# An antibody against the helix and strand edge of a monooxygenase

A glutamate projected from a helix of the target, an antibiotic biosynthesis monooxygenase from Sulfobacillus, offering negative charge in a site rich in arginines. Beyond it, the surface ran past a proline and onto a strand. The binder was an antibody Fv, and each mutant was made from the running best and compared with it. All structures were predicted, and the outcomes came from scoring their interfaces, not from measurement.

Target sequence: MVVLTAHYVTRPEDTDAILTDLATMTELVRMHEPGCAEYRVLRRVDQPHELLLYEAYQDQAALEAHSATAYFQEIVLGRIVPRLISRERTLWTVAGDPV

Starting Fv: VH: QVQLPESGPRLVKPSETLSLTCSVSGESISSSGKFWTWIRQHPGKGLEWIGNIYSIGITRYSPSLKTRLTISIDTSKNQFYLRLNSATAADTAVYYCARVEYGDEGNSLVVHYKVVWGQGTTVTVSS VL: DIVMTQSPLSLPVTPGEPASISCRSSQSLQASEVNSYLDWYLQKPGQSPQLLIYLNSNRASGVPDRFSGSGSGTYFTLKISRVEAEDVGVYYCMQREQEPYTFGQGTKVEIK

Backbone model:
Amino acid sequence: MVVLTAHYVTRPEDTDAILTDLATMTELVRMHEPGCAEYRVLRRVDQPHELLLYEAYQDQAALEAHSATAYFQEIVLGRIVPRLISRERTLWTVAGDPV
Amino acid sequence: QVQLPESGPRLVKPSETLSLTCSVSGESISSSGKFWTWIRQHPGKGLEWIGNIYSIGITRYSPSLKTRLTISIDTSKNQFYLRLNSATAADTAVYYCARVEYGDEGNSLVVHYKVVWGQGTTVTVSS
Amino acid sequence: DIVMTQSPLSLPVTPGEPASISCRSSQSLQASEVNSYLDWYLQKPGQSPQLLIYLNSNRASGVPDRFSGSGSGTYFTLKISRVEAEDVGVYYCMQREQEPYTFGQGTKVEIK
Repeated sequence: MVVLTAHYVTRPEDTDAILTDLATMTELVRMHEPGCAEYRVLRRVDQPHELLLYEAYQDQAALEAHSATAYFQEIVLGRIVPRLISRERTLWTVAGDPV
Repeated sequence: QVQLPESGPRLVKPSETLSLTCSVSGESISSSGKFWTWIRQHPGKGLEWIGNIYSIGITRYSPSLKTRLTISIDTSKNQFYLRLNSATAADTAVYYCARVEYGDEGNSLVVHYKVVWGQGTTVTVSS
Repeated sequence: DIVMTQSPLSLPVTPGEPASISCRSSQSLQASEVNSYLDWYLQKPGQSPQLLIYLNSNRASGVPDRFSGSGSGTYFTLKISRVEAEDVGVYYCMQREQEPYTFGQGTKVEIK
């Protein structure tokens, strides 16, 4: 299990449009990516323009397949990322899994 | 080097279907991170985006053409297609296919953008 | 639809001199403090369009550094610091802030 978190800081005026695009991403991932176990978009309670994407993939190959999809390229790279104030991606493993 | 020759009939009668093929050479149409597009250029006027297709068959269409428009892909032939029903004189144009690519650089907010255009093919809609 | 308006529509130039083309959008193309969804293309005589500048200010691969883009919001400028004979053709701005993606009407640059 490979876990990715993506911390997006948006301008407040862009947050709703970005959430709409991420809802589209969530549906496309659900429909086309059986290797993605979880794809959740979280909104920070105190700072609602800050988003955390929690993504769980069965293995590294499933994560690479996600990044290679044309819809990830168009929606995330083409529409979302250029609008962000900041983008920070972090890879995790499940704590307690064998090394 | 990637090449994107467009082909199809150069003369289409009004009310008939305009059909074009983009043949991709030099790479697989299923290559990751790429999507495929049609653009046209009207005589003496500017450029108009027609629509995009992803290798998995998902399409996005210009709203003004959507009701007449089908874009499709055949990964086994390394081709994608334009069909525009009920052609009129307003559909007379040079038609281009293109490949669009985005590049991801980790935490960067500047996403690389590359577009490769075909040579274009002229379609005239006339009786 | 976002309407893109270019000025001038015709630009006679002398090689070695600077040139400037403006592009105005009917809506803001601003994505962030540094990014705008505004691209520039050049269509040389007898050729298909080629990308020059993306996201307002980034030169596409192989594009000489005499080309630069600037601007924000609804007003953008393409500058050529020193025009060369090979720079003739029609220049288009294009927005990709929202579908349908739309182009300016073009600026024809030709040697005086």

Numbering is sequential along each chain and follows no antibody scheme. At the start, heavy-chain Tyr54 and Arg60 met that glutamate, target Glu74. CDR-L1 surrounded target Pro82 and Arg83, while CDR-H3 stretched from the helix to target Arg89 on the strand.

## The strand and the neighbouring proline

The first mutant, heavy-chain L109F + light-chain Y37A + light-chain E99S, was predicted to bind far more weakly. Heavy-chain Leu109 had rested against target Leu84, Ile85 and Ser86, and light-chain Tyr37 had hydrogen-bonded to the backbone of target Gly78 and Arg79. Removing light-chain Glu99 might have eased repulsion from target Glu74, but no reliable pose emerged to show it.

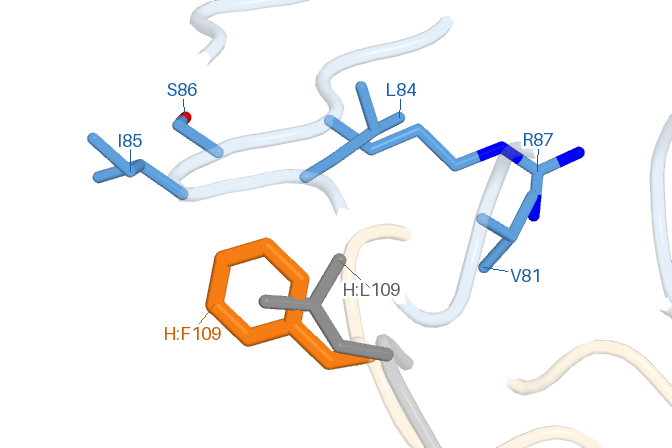
Heavy-chain L109F beside target Leu84, Ile85 and Ser86, with the old side chain gray, the new one orange and target residues blue. Only one of the repeated predictions is pictured each time, with dashes for its possible hydrogen bonds; the text counts only contacts that most of the models share.

With heavy-chain D104E + heavy-chain L109I + light-chain N35I, the modelled interface deteriorated. Heavy-chain Glu104 added a salt bridge to target Arg89, and Ile109 kept the leucine's partners. Light-chain Ile35, however, lacked the amide that had bonded to the backbone of target Pro82, a loss that may have outweighed the gain.

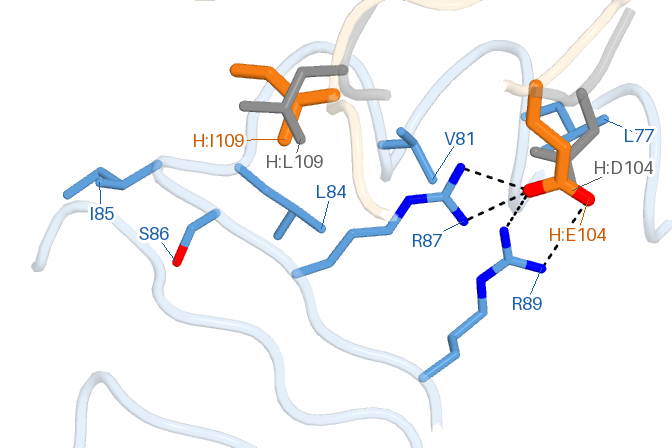
Heavy-chain L109I + D104E with target Leu77, Leu84, Arg87 and Arg89.

Light-chain Y37V was inferior by the score. The complex could not be modelled with confidence, but valine has neither the hydroxyl nor the reach with which tyrosine had engaged the target backbone and covered target Pro82 and Arg83.

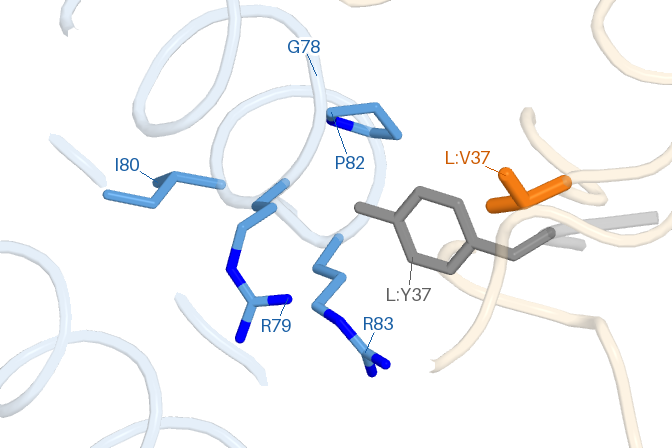
Light-chain Y37V near target Gly78, Arg79, Pro82 and Arg83.

Heavy-chain L109P was predicted to bind more tightly and became the running best. Of the leucine's partners, proline kept only target Leu84. Elsewhere, target Glu74 traded its salt bridge with heavy-chain Arg60 for a hydrogen bond with heavy-chain Asn52. These contacts do not clearly explain the gain, although proline may have favorably restrained the loop.

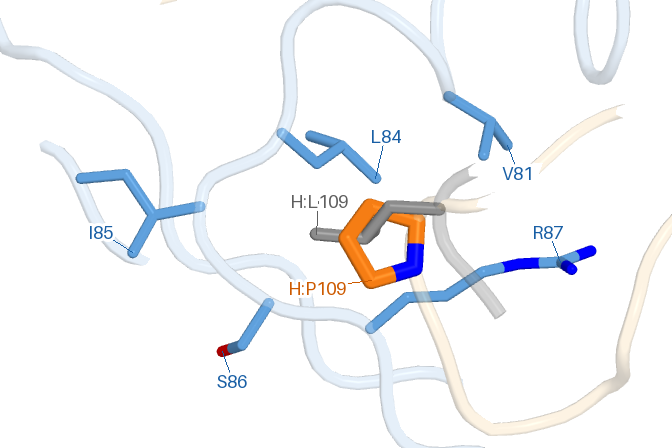
Heavy-chain L109P beside target Leu84, Ile85 and Ser86.

## CDR-H3 between helix and strand

Heavy-chain Y102R made the modelled interface deteriorate sharply and left the pose uncertain. The tyrosine had lain against target Gln73, Leu77 and Gly78, an uncharged patch that probably suited a flat ring better than a flexible cation.

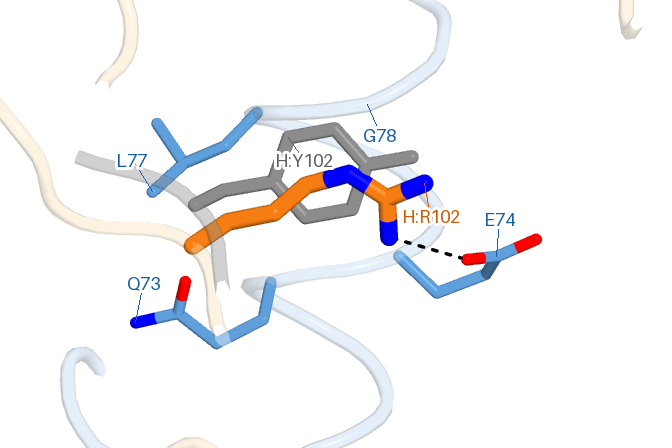
Heavy-chain Y102R with target Gln73, Glu74, Leu77 and Gly78.

Heavy-chain D104G + G106E + P109L was superior by the score, and all three swaps were carried forward. Gly104 gave up the aspartate's salt bridge to target Arg87, while Glu106 formed one with target Arg89. The restored Leu109 lay against target Val81, Leu84 and Ser86. Heavy-chain Glu105 took over backbone hydrogen bonding to target Arg87, and heavy-chain Arg60 regained target Glu74. Moving the acid along the loop may have helped, but no swap was isolated.

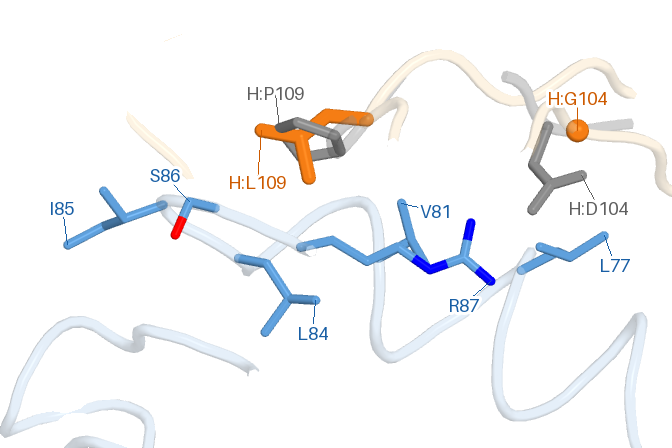
Heavy-chain P109L + D104G with target Leu77, Val81, Leu84, Ser86 and Arg87.

## Around target Glu74 and Arg83

The mutant heavy-chain Y54F + heavy-chain G104D + light-chain A31D was predicted to bind much more weakly. Phenylalanine lacked the hydroxyl that had bonded to target Glu74, and the new aspartates replaced small residues near target Leu77 and Pro82. Without a dependable pose, the cause remained open.

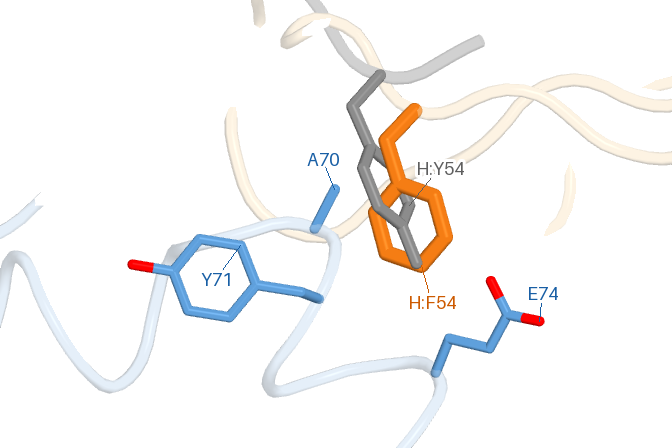
Heavy-chain Y54F beside target Ala70, Tyr71 and Glu74.

Light-chain E99W proved inferior by the score. Neither residue at this CDR-L3 position held a steady contact with the target, and light-chain Tyr101 gained a hydrogen bond to target Glu74, so the contacts do not explain the decline.

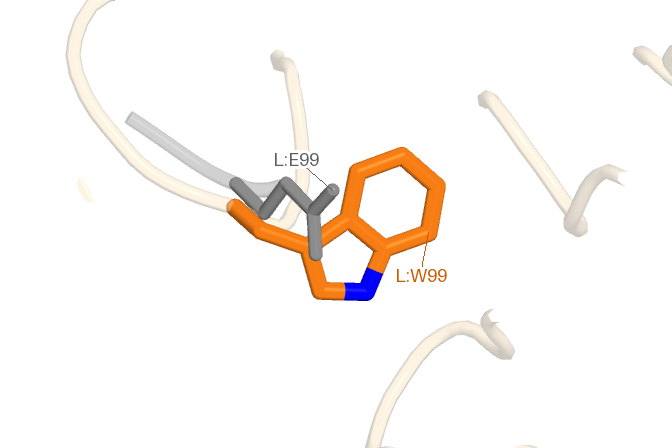
Light-chain E99W, with no target residue close enough to be drawn.

After light-chain Y37I, the modelled interface deteriorated greatly. Isoleucine touched target Arg79, Pro82 and Arg83 but could not reproduce the tyrosine's hydrogen bonds to Arg83 and the Arg79 backbone. Nearby light-chain Asn35 also lost its bond to target Pro82. Hydrophobic contact alone seemed insufficient here.

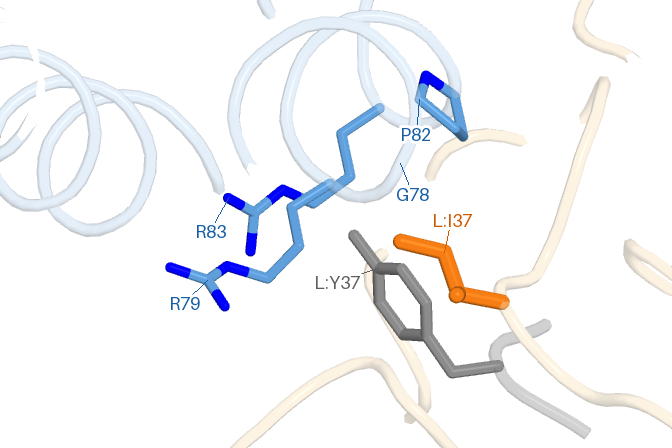
Light-chain Y37I among target Gly78, Arg79, Pro82 and Arg83.

## The heavy-chain rim and the helix face

Heavy-chain G33D + heavy-chain F35S + light-chain Y37M was far inferior by the score. In CDR-H1, Asp33 reached target Thr69 and Ala70 but lost the glycine's backbone bond to target Ala68, while Ser35 only grazed target Glu74, where phenylalanine had packed. Light-chain Met37 made none of the tyrosine's hydrogen bonds. Any of these losses could have contributed.

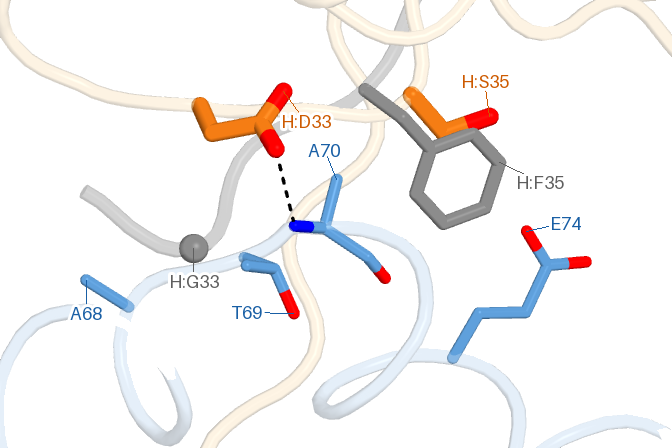
Heavy-chain G33D + F35S near target Ala68, Thr69, Ala70 and Glu74, with the old binder laid onto the new pose.

Much weaker binding was predicted for heavy-chain S32G + heavy-chain Y102L + light-chain E97D, which could not be placed reliably. The swaps removed a side chain that had touched target Ala68, took the ring off the helix and shortened the acid paired with target Arg83. Their effects could not be separated.

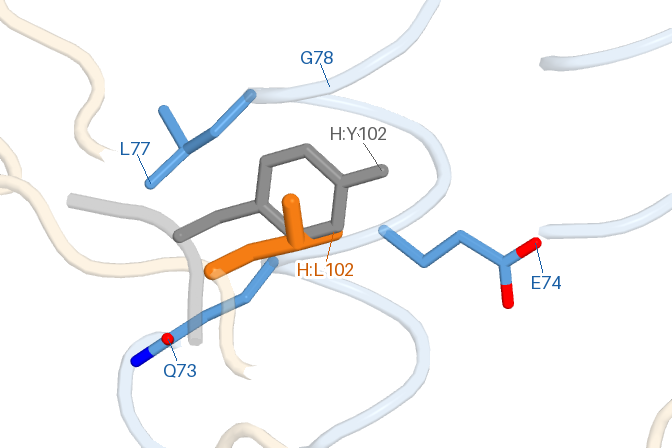
Heavy-chain Y102L beside target Gln73, Glu74, Leu77 and Gly78.

With heavy-chain I58L + heavy-chain G104V + light-chain Y101F, the modelled interface deteriorated severely. Heavy-chain residue 58 shifted from target His32 to Leu28, Val104 pressed against target Leu77, and light-chain residue 101 lost its faint contact with target Glu74. Heavy-chain Glu105 and Asn107 lost contacts with the strand, suggesting that bulk at position 104 might have displaced the loop.

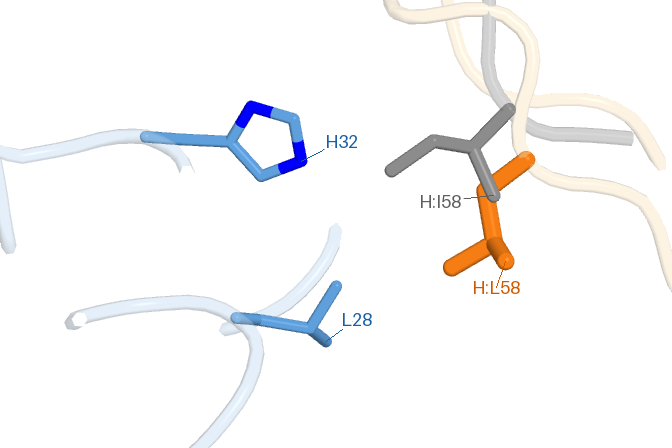
Heavy-chain I58L with target Leu28 and His32.

## CDR-L1 and CDR-H3 on either side of target Pro82

Heavy-chain G103A + heavy-chain N107F + light-chain A31E was predicted to bind far more weakly. Heavy-chain Gly103 had skimmed target Leu77, Asn107 had bonded to the backbone of target Arg89, and light-chain Ala31 had met target Arg11 and Pro82. Each replacement was larger, but with no trustworthy pose, crowding remained a guess.

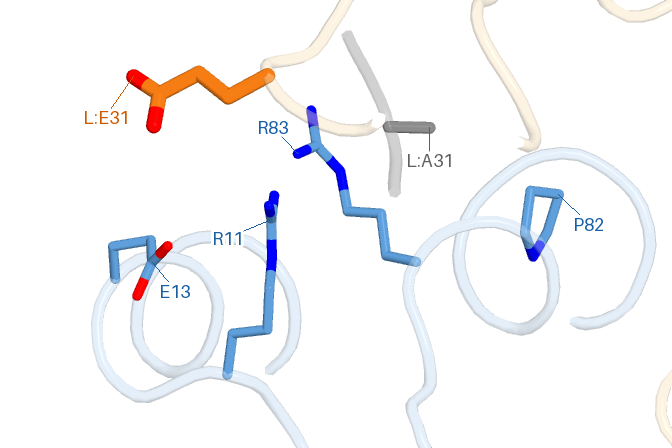
Light-chain A31E near target Arg11, Glu13, Pro82 and Arg83, with the mutant laid onto the earlier design's pose.

Heavy-chain R60E + heavy-chain G103F + light-chain N35R was greatly inferior by the score. Light-chain Arg35 kept the bond to target Pro82 and added one to the backbone of target Leu84, while heavy-chain Phe103 scarcely met target Leu77. The likeliest cost was charge reversal at heavy-chain position 60, which put an acid beside target Glu74 in place of a salt bridge.

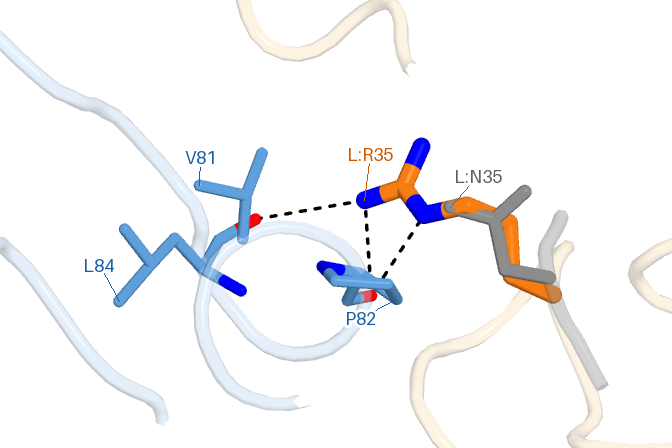
Light-chain N35R beside target Val81, Pro82 and Leu84.

## The surface from target Ala68 to Gly78

Heavy-chain G33A + I56T + G104L caused the modelled interface to deteriorate steeply. Gly33 had bonded backbone to backbone with target Ala68, Ile56 had covered target His32 and Tyr71, and Gly104 had brushed target Leu77. Losing glycine flexibility or hydrophobic surface may have mattered, though the mutant's pose was unresolved.

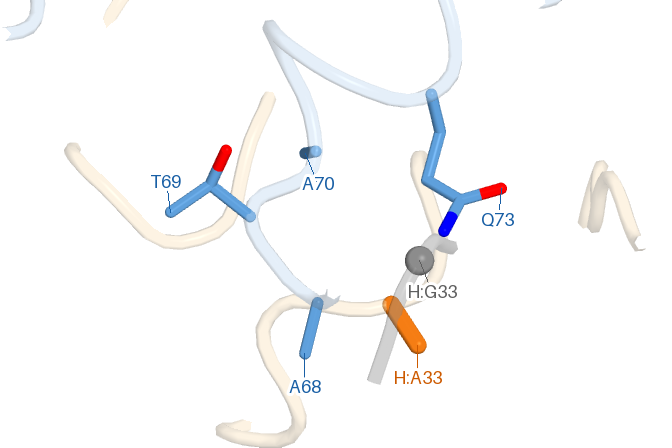
Heavy-chain G33A with target Ala68, Thr69, Ala70 and Gln73.

Heavy-chain S32V + F35S + Y102N was predicted to bind more weakly. Val32 preserved contact with target Ala68, but Ser35 hardly reached target Glu74 and Asn102 lost target Leu77. Removing both rings probably left the helix less well covered.

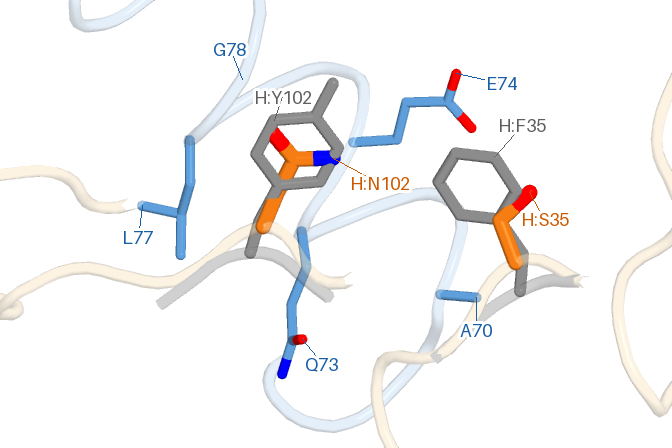
Heavy-chain Y102N + F35S near target Ala70, Gln73, Glu74 and Leu77.

Heavy-chain S32L + heavy-chain Y102G + light-chain Q30K came out inferior by the score. Heavy-chain Leu32 still touched target Ala68, whereas Gly102 retained only a glancing contact with target Gln73. Light-chain Lys30 brought positive charge close to target Arg11. Both lost packing and repulsion were plausible costs.

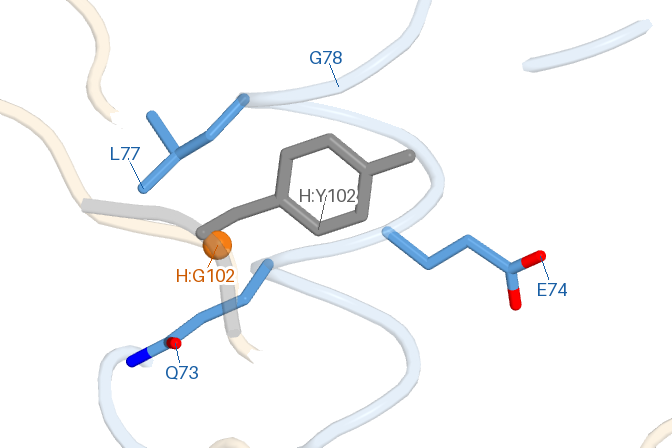
Heavy-chain Y102G with target Gln73, Glu74, Leu77 and Gly78.

With heavy-chain F35H + heavy-chain Y54M + light-chain E99W, the modelled interface improved, and the swaps were kept. Heavy-chain His35 stayed against target Glu74 and added a hydrogen bond to the backbone of target Ala70. Met54 retained packing against target Ala70 and Tyr71 but gave up the bond to Glu74, which gained one from heavy-chain Tyr102. Light-chain Trp99 made no steady contact and had been unfavorable alone, so the benefit probably involved the heavy-chain pair.

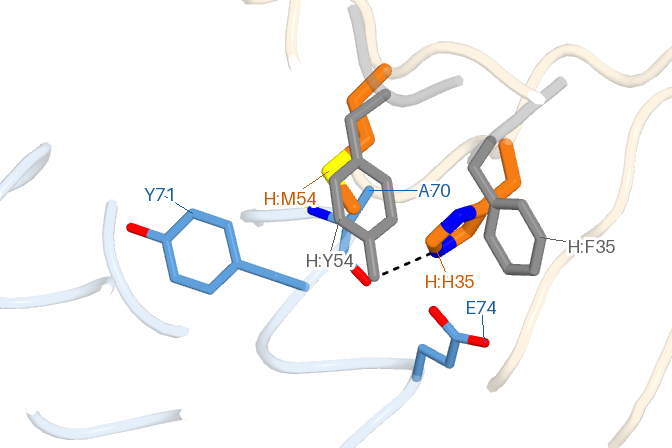
Heavy-chain Y54M + F35H beside target Ala70, Tyr71 and Glu74.

## The whole interface

This last mutant was the best overall and was predicted to bind far more tightly than the start. It carried heavy-chain F35H + Y54M + D104G + G106E and light-chain E99W.

Final Fv: VH: QVQLPESGPRLVKPSETLSLTCSVSGESISSSGKHWTWIRQHPGKGLEWIGNIMSIGITRYSPSLKTRLTISIDTSKNQFYLRLNSATAADTAVYYCARVEYGGEENSLVVHYKVVWGQGTTVTVSS VL: DIVMTQSPLSLPVTPGEPASISCRSSQSLQASEVNSYLDWYLQKPGQSPQLLIYLNSNRASGVPDRFSGSGSGTYFTLKISRVEAEDVGVYYCMQREQWPYTFGQGTKVEIK

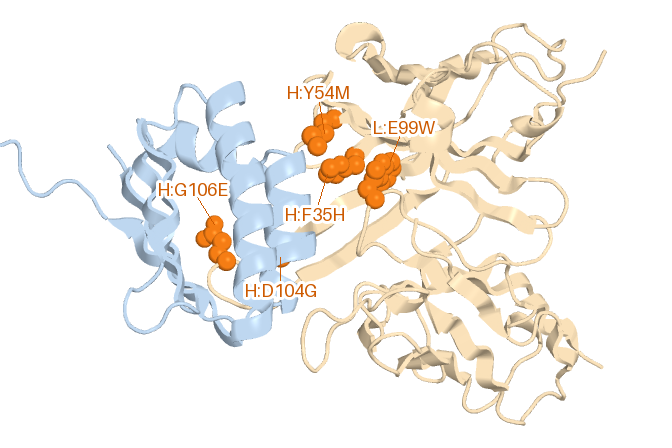
The final complex, with the target pale blue, the binder pale orange and side chains that differ from the start as orange spheres.

The predictions favored tyrosine at light-chain position 37, bonding to target Arg79 and Arg83, and at heavy-chain position 102, lying along the helix. These preferences had support from single swaps, and every mutant that replaced either residue fared worse.

The remaining preferences rested mostly on combined swaps. Around target Glu74, the predictions favored positive charge at heavy-chain 60, a polar ring at heavy-chain 35 and hydrophobic packing at heavy-chain 54, with heavy-chain Gly33 close to the target backbone. Along the strand, they favored heavy-chain Gly104 together with an acid at 106 facing target Arg89, an amide at 107 and a nonpolar residue at 109, where both leucine and proline served. Near target Pro82 and Arg83, they favored keeping light-chain Asn35 and Glu97.

The changes to avoid, by these predictions, were aliphatic replacements for light-chain Tyr37, loss of the ring at heavy-chain 102 and, more tentatively, an acid at heavy-chain 60 or added bulk at heavy-chain 33, 103 and 104.